The site on this DNA methylase mixes greasy and polar chemistry. Methionine, aromatic and aliphatic side chains lie among loops rich in asparagine, serine and glycine, so a binder has to cover the hydrophobic groups while leaving the neighbouring amides and hydroxyls with hydrogen-bond partners. The binder here is a 124-residue nanobody (VHH).

Target sequence, possibly a single domain of the enzyme: MEPKFECAVQCISVSTDSFTNQSVYEIYLIDGGYFATDNQQNQIGVFRSMNGWDRFLTNNGQTVFKEVTK

Starting nanobody: EVQLVESGGGLVRAGGSLRLSCAASLRTSGFIIIEMGWFRQDPGKEREFVAAIDRNGGFTSYPDSVKGRFTISKDNARNAVYLQMNNLKPEDTAVYYCAVAAWDYSRGEPSMYWGQGTQVTVSS

In silico complex, binder last:
Amino acid sequence: MEPKFECAVQCISVSTDSFTNQSVYEIYLIDGGYFATDNQQNQIGVFRSMNGWDRFLTNNGQTVFKEVTK
Amino acid sequence: EVQLVESGGGLVRAGGSLRLSCAASLRTSGFIIIEMGWFRQDPGKEREFVAAIDRNGGFTSYPDSVKGRFTISKDNARNAVYLQMNNLKPEDTAVYYCAVAAWDYSRGEPSMYWGQGTQVTVSS
């Protein structure tokens, strides 16, 4: 399946090797799953917060993102 | 698999407070609890989001209807989440459900797990 751009998000949690605090990343939909491309160009699984609003988290819970809204 | 046990519900007069607790137990190794939260539901209606807290406790969220009155917190050592409900109103009457998003090696994304619910009734 071809990746489909979903939205841009800002990392709001503490920096890791994969994601830097305050940096903006892109979320893609691939085969029904959401992924963010990290600092090393790896596809990291993410999911939308249970609040159903503007937050995403990495599947391991280490990184929290906020959707960049217009 | 994750099992959730809620407690702390009951009957309280308007303006009162209650504290809900939820303990999560992991039945198999390899599960990671990523986000914990609370939902509530009246009969015949859809569940309404009430509060969430991320794994590290740094990021909470609440709808406007409870913001400033309800506070979610967690105890990582016990895999427990709490909901402090202050200045309760009759419209807060509902069954409150504990919810957990947990990730398992065998899955590509986290799964949602639910408690059986605890009744909160706020009388005028």

Every structure and binding outcome described here is a computational prediction, not a measurement. Residues are numbered sequentially along each chain, not by an antibody scheme. Each variant is built from and compared with the parent, meaning the best design so far.

In the starting model, the binder's Glu35, Phe39, Phe49, Ala52, Ala99 and Met112 gather around the target's Met50. Binder residues Ile34, Ala101 and Pro110 meet the target's Phe47, while CDR2 reaches toward the target's Ile12, Ser13 and Val64.

## G57E + P110V

With G57E in CDR2 and P110V in CDR3, the modelled interaction gets stronger. The binder's Gly57 has no stable contact, whereas Glu57 rests against the target's Ser13 and hydrogen-bonds to the backbone of its Val14. Val110 covers the same target residues as the proline, Phe47 and Asn59. Elsewhere, the binder's Arg55 lets go of the target's Asn60 and Gly61, and its Gly108 loses a backbone hydrogen bond to the target's Asn59.

The new reach of Glu57 is a plausible source of the gain, but the edits are not tested separately. Both are carried forward.

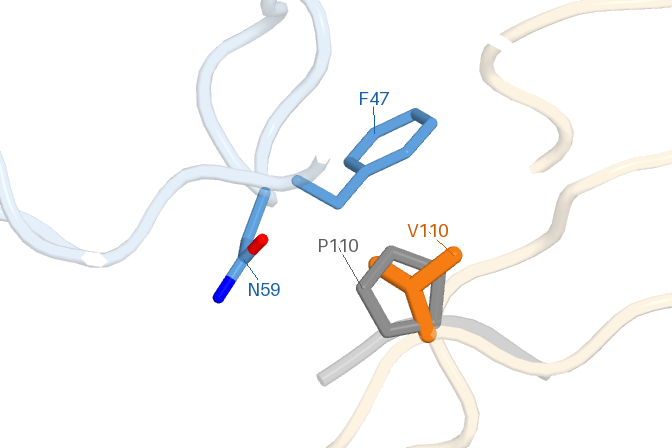
P110V beside the target's Phe47 and Asn59, with the old side chain in gray, the new one in orange and target residues in blue. Only one of the repeated predictions is pictured each time, with dashes for its possible hydrogen bonds; only those that persist from model to model count as bonds in the text.

## F59L + T60D

Predicted affinity is essentially unchanged by the CDR2 pair F59L + T60D. Leu59 covers the same target patch as the phenylalanine (Ile12, Ser13 and Val64) and adds a backbone hydrogen bond to the target's Arg55. Asp60 keeps the threonine's bond to that arginine, which uses the binder's main chain. The patch thus seems to accept an aliphatic group in place of a ring. The parent stays.

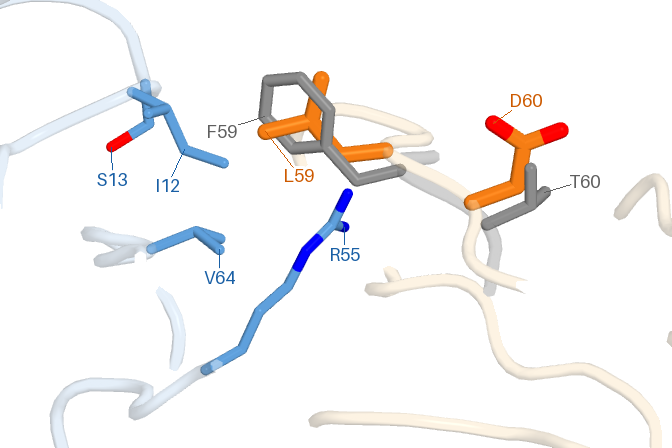
F59L + T60D with the target's Ile12, Ser13, Arg55 and Val64.

## I34V + A101I

Pairing I34V in CDR1 with A101I in CDR3 gives a better predicted binder. Both positions face the target's Phe47. The smaller Val34 keeps that contact and the one with the target's Gly61, trading Leu57 and Asn59 for Asn60. The larger Ile101 extends beyond Phe47 to the target's Met50, and the binder's Trp103 gains contact with the target's Asn60.

Moving bulk from one position to the other may give a closer fit over these hydrophobic side chains. This variant becomes the parent.

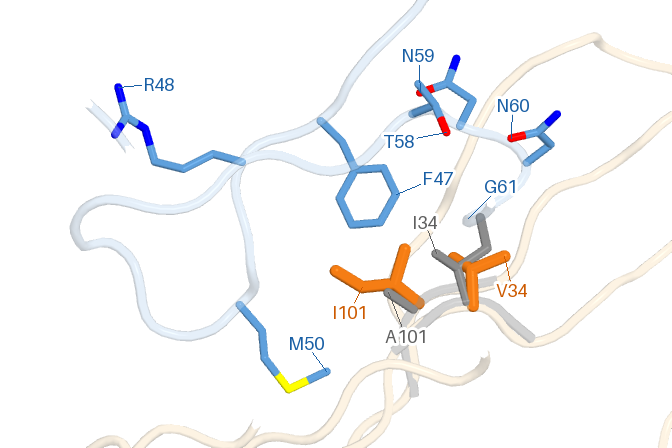
I34V + A101I among target residues including Phe47, Met50, Asn60 and Gly61.

## V34I

V34I restores the original isoleucine while keeping Ile101, and predicted affinity falls. Ile34 regains the target's Leu57, but both it and the binder's Trp103 lose contact with the target's Asn60. The extra carbon may keep that target loop from settling against the binder.

This single edit shows that valine is favored when Ile101 is present, though it does not reveal what Ile101 contributes alone. Val34 is retained.

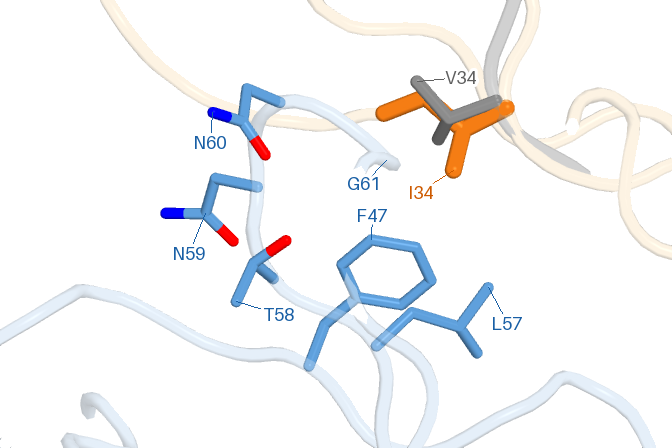
V34I with the target's Phe47 and its stretch from Leu57 to Gly61.

## G108D

The CDR3 variant G108D is predicted to bind more tightly. The parent's Gly108 only grazes the target's Asn59, while Asp108 forms a backbone hydrogen bond to it, as the glycine did in the starting design. Since the bond comes from the main chain, the benefit may be conformational: aspartate is less flexible than glycine and could hold the loop in a suitable shape. Asp108 joins the parent.

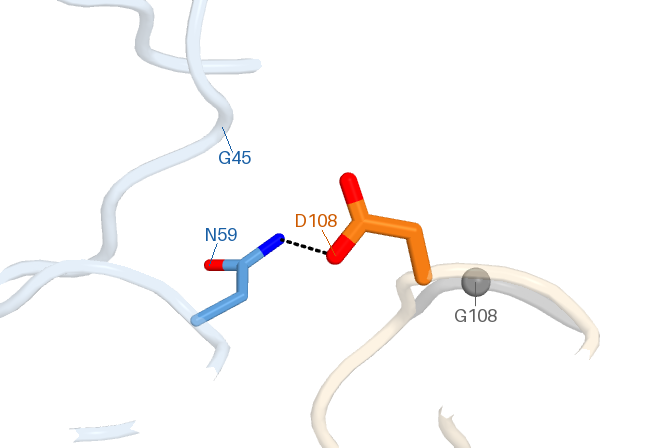
G108D near the target's Gly45 and Asn59.

## E35K + A52V

Combining E35K in CDR1 with A52V in CDR2 makes a far poorer predicted binder. The complex cannot be modelled reliably, so only the old contacts offer clues. The binder's Glu35 hydrogen-bonds to the target's Ser49 and the backbone of Met50, and lies against both, while its Ala52 touches Met50.

Lysine reverses the charge and cannot accept hydrogen bonds as a carboxylate does, and valine may crowd the methionine. Either could be responsible, and neither is kept.

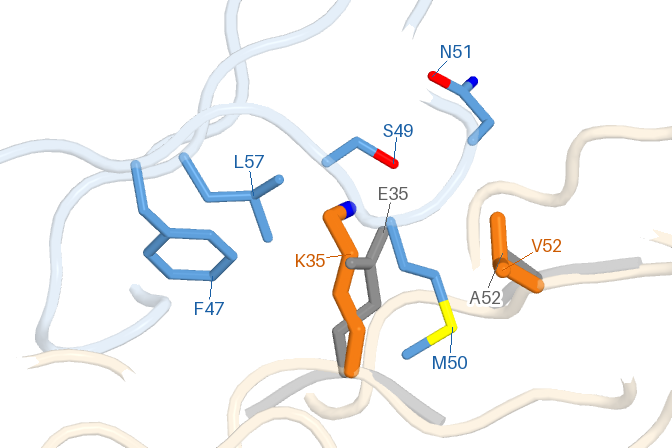
E35K + A52V laid onto the parent's pose, near the target's Phe47, Ser49, Met50, Asn51 and Leu57.

## F59N + D108L

Predicted affinity falls sharply with F59N + D108L, and no dependable binding arrangement emerges. A small polar asparagine at binder position 59 is probably a poor cover for the target's Ile12 and Val64. Leucine at 108 could also alter the loop shape that supports the backbone bond to the target's Asn59. The two effects cannot be separated, and the parent is unchanged.

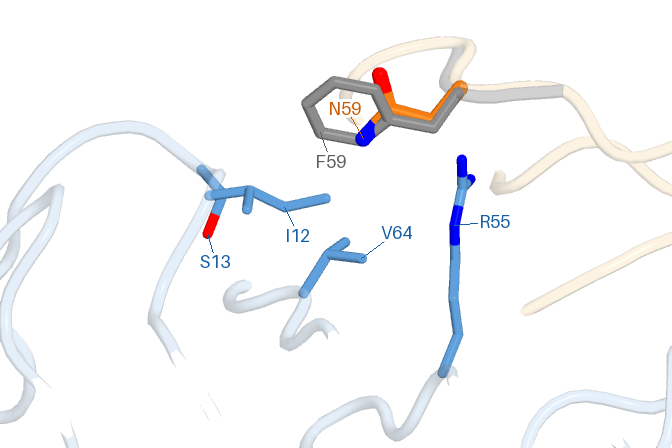
F59N laid onto the parent's pose, with the target's Ile12, Ser13, Arg55 and Val64.

## W103Y

W103Y, in CDR3, leaves the modelled interaction about as strong as before. Tyrosine lies against the target's Asn59 and Asn60 just as tryptophan does, suggesting that a single ring is enough to cover these polar residues. The parent keeps Trp103.

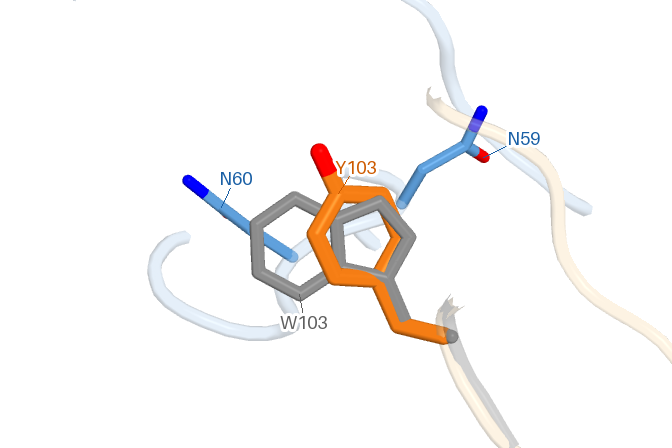
W103Y against the target's Asn59 and Asn60.

## G37R

The CDR1 variant G37R is predicted to bind much more weakly, and the model finds no convincing way to dock it. The binder's Gly37 makes only a glancing contact with the target's Met50, but a position with little contact need not have spare room. A long, charged arginine probably intrudes on the hydrophobic space around the methionine, or disturbs the nanobody's own packing. Glycine stays.

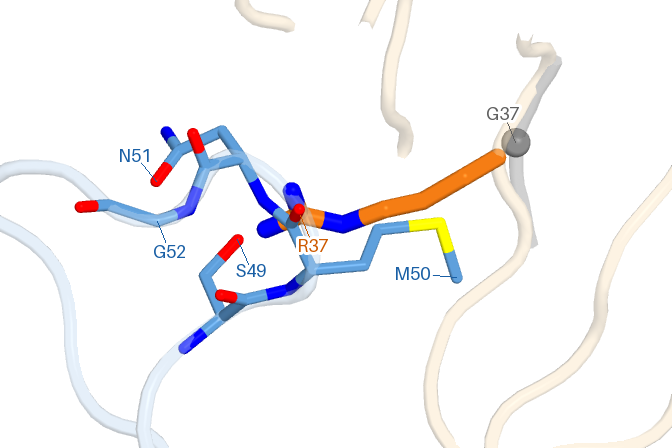
G37R laid onto the parent's pose, beside the target's Ser49, Met50, Asn51 and Gly52.

## E35D + F59Y

With E35D + F59Y, the modelled interaction gets much weaker. The shorter Asp35 still hydrogen-bonds to the target's Ser49 but loses the backbone bond and packing with Met50. Tyr59 leaves the target's Ile12, Ser13 and Val64 and only brushes Met50. The whole binder shifts, separating its Phe49 from the target's Trp53 and breaking the hydrogen bonds from its Glu57 and Thr60 to the target's Val14 and Arg55, respectively.

Both edits look conservative, yet aspartate may lack the reach, or the tyrosine hydroxyl may suit the hydrophobic patch badly. The variant is dropped.

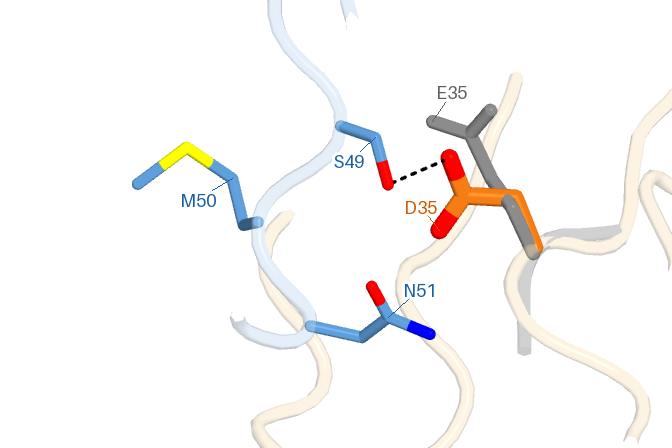
E35D with the target's Ser49, Met50 and Asn51, the parent laid onto the new pose.

## V34L + E35I

The adjacent edits V34L + E35I yield a far poorer predicted binder, whose placement on the target is uncertain. Isoleucine at binder position 35 cannot make the glutamate's side-chain hydrogen bonds to the target's Ser49 and Met50. Leucine enlarges position 34, next to the target's Phe47 and Gly61, where isoleucine already fares worse than valine. Lost polar bonds and crowding are both plausible causes, and the parent stands.

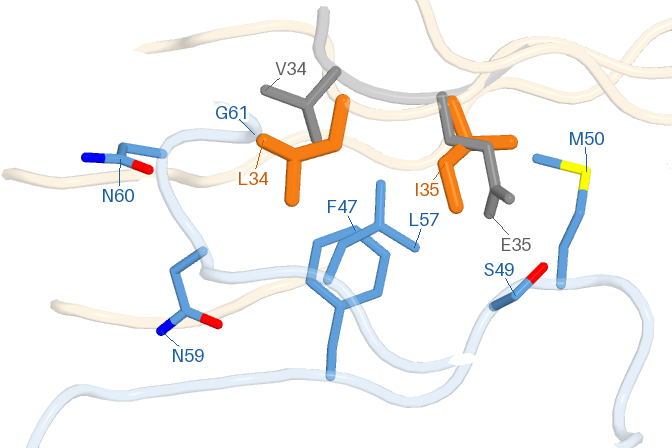
V34L + E35I laid onto the parent's pose, among target residues including Phe47, Ser49, Met50 and Gly61.

## D54E + W103Y

Predicted affinity holds roughly level with D54E + W103Y. In CDR2, Asp54 only skims the target's Leu57 and Val64, while the longer Glu54 makes firmer contact with Val64. Tyr103 again preserves the contacts with the target's Asn59 and Asn60. As W103Y is neutral alone, the added contact at 54 appears to bring little. Neither edit is adopted.

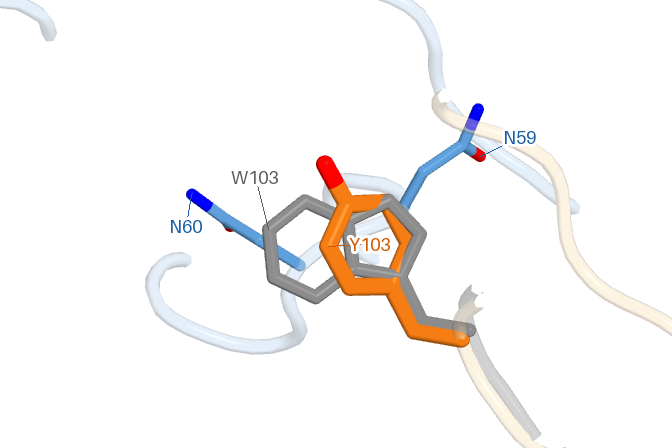
W103Y, from this pair of edits, with the target's Asn59 and Asn60.

## E57W + E109T

The variant E57W + E109T is predicted to bind about as tightly as the parent. Trp57 lies against the target's Ser13 and Val14, and a hydrogen bond to the backbone of the target's Gln62 replaces the one to Val14. In CDR3, Thr109 has only the same faint contact with the target's Asn59 as the glutamate.

Position 57 seems able to engage this edge through quite different side chains, so a negative charge does not look essential. The parent is retained.

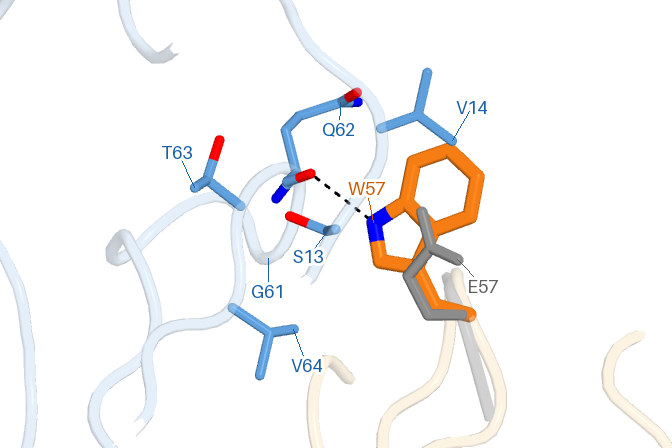
E57W beside the target's Ser13, Val14 and the stretch from Gly61 to Val64.

## N56S + F59A

Shrinking two CDR2 residues with N56S + F59A makes the modelled interaction far weaker. The binder's Asn56 hydrogen-bonds to the backbone of the target's Gln62, whereas serine just grazes Gly61 and Gln62. Ala59 gives up the target's Ile12, Ser13 and Val64, leaving a faint contact with its Arg55. A polar bond and a hydrophobic cover vanish together, so their shares of the loss are unknown. Both edits are discarded.

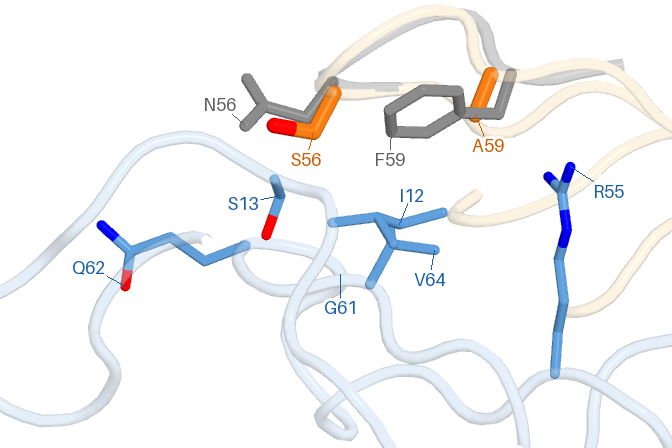
N56S + F59A with the target's Ile12, Ser13, Arg55, Gly61, Gln62 and Val64.

## M36K + A52V

For M36K in CDR1 together with A52V, predicted affinity falls steeply. In the parent, Met36 lightly touches the target's Met50 and Ala52 sits against it; neither replacement holds a stable target contact. The binder moves, its Phe49 comes off Met50, and its Thr60 loses the backbone bond to the target's Arg55.

A52V has now appeared in two much weaker predicted binders, which is consistent with crowding. It is never tested alone, however, and Lys36 could disturb the nanobody's core. The parent stays.

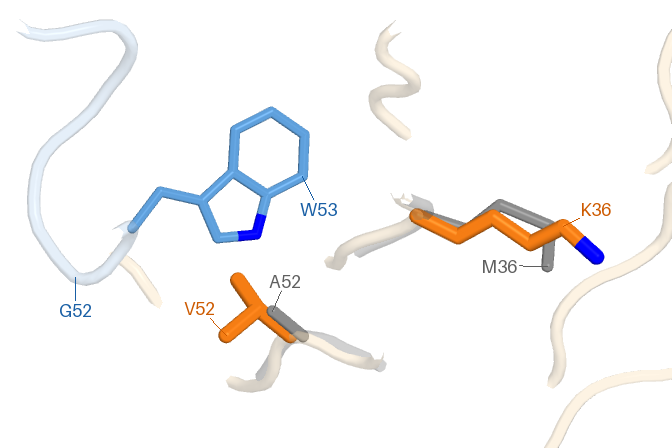
M36K + A52V near the target's Gly52 and Trp53, with the parent laid onto the new pose.

## E35H + D108S

E35H + D108S is predicted to bind far more weakly, with no trustworthy model of the complex. Histidine at binder position 35 lacks the glutamate's negative charge and flexible reach toward the target's Ser49 and Met50. Serine at 108 could in principle still make the backbone bond to the target's Asn59, so suspicion falls more on His35, although the pair does not prove it. Neither edit is carried forward.

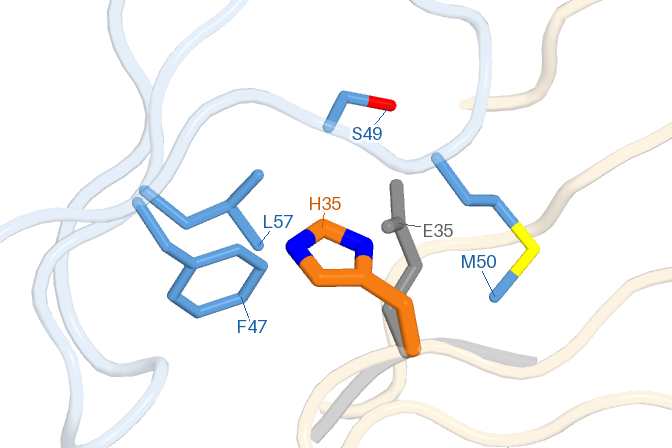
E35H laid onto the parent's pose, with the target's Phe47, Ser49, Met50 and Leu57.

## W103N

With W103N, predicted affinity is about the same. Asn103 loses the tryptophan's contact with the target's Asn60 but stays against Asn59 and hydrogen-bonds to its backbone. The new bond may offset the lost surface, or this position may simply contribute little. Trp103 remains.

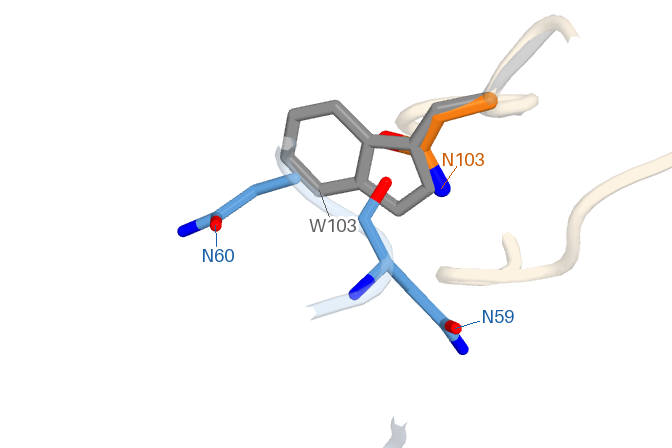
W103N next to the target's Asn59 and Asn60.

## The resulting design

The best design overall is the parent established by G108D, carrying I34V + G57E + A101I + G108D + P110V. It is a far better predicted binder than the starting nanobody, and its interface is modelled with confidence.

Final sequence: EVQLVESGGGLVRAGGSLRLSCAASLRTSGFIIVEMGWFRQDPGKEREFVAAIDRNEGFTSYPDSVKGRFTISKDNARNAVYLQMNNLKPEDTAVYYCAVIAWDYSRDEVSMYWGQGTQVTVSS

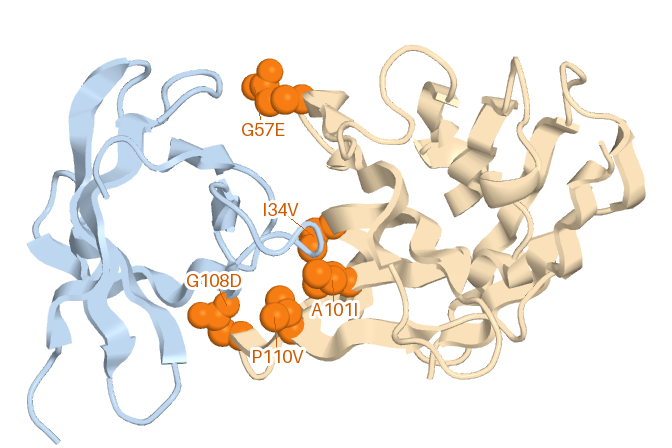
The final complex, with the target in pale blue, the binder in pale orange and side chains that differ from the start as orange spheres.

## What this target wants

The predictions favor a close hydrophobic enclosure for the target's Met50, supplied by the binder's Phe39, Phe49, Ala52, Ala99, Ile101 and Met112. Beside it, they favor glutamate at binder position 35, bonded to the target's Ser49 and Met50 backbone. Every variant replacing it is a much poorer predicted binder, although each carries a second edit. Bulk or positive charge near the methionine is best avoided: the evidence is direct for Gly37 and only suggestive for Met36 and Ala52.

Over the target's Phe47, the favored binder combination is Val34, Ile101 and Val110, with no extra bulk at 34. Aspartate is preferred to glycine at 108, where the backbone bonds to the target's Asn59. Position 103 is permissive, accepting tryptophan, tyrosine or asparagine.

In CDR2, the predictions favor a sizeable nonpolar residue at 59, phenylalanine or leucine, over the target's Ile12 and Val64. Alanine, asparagine and tyrosine there appear only in much weaker predicted binders, again with second edits. The models also support keeping the binder's Asn56 and giving position 57 a side chain, such as glutamate or tryptophan, long enough to hydrogen-bond to the target's backbone.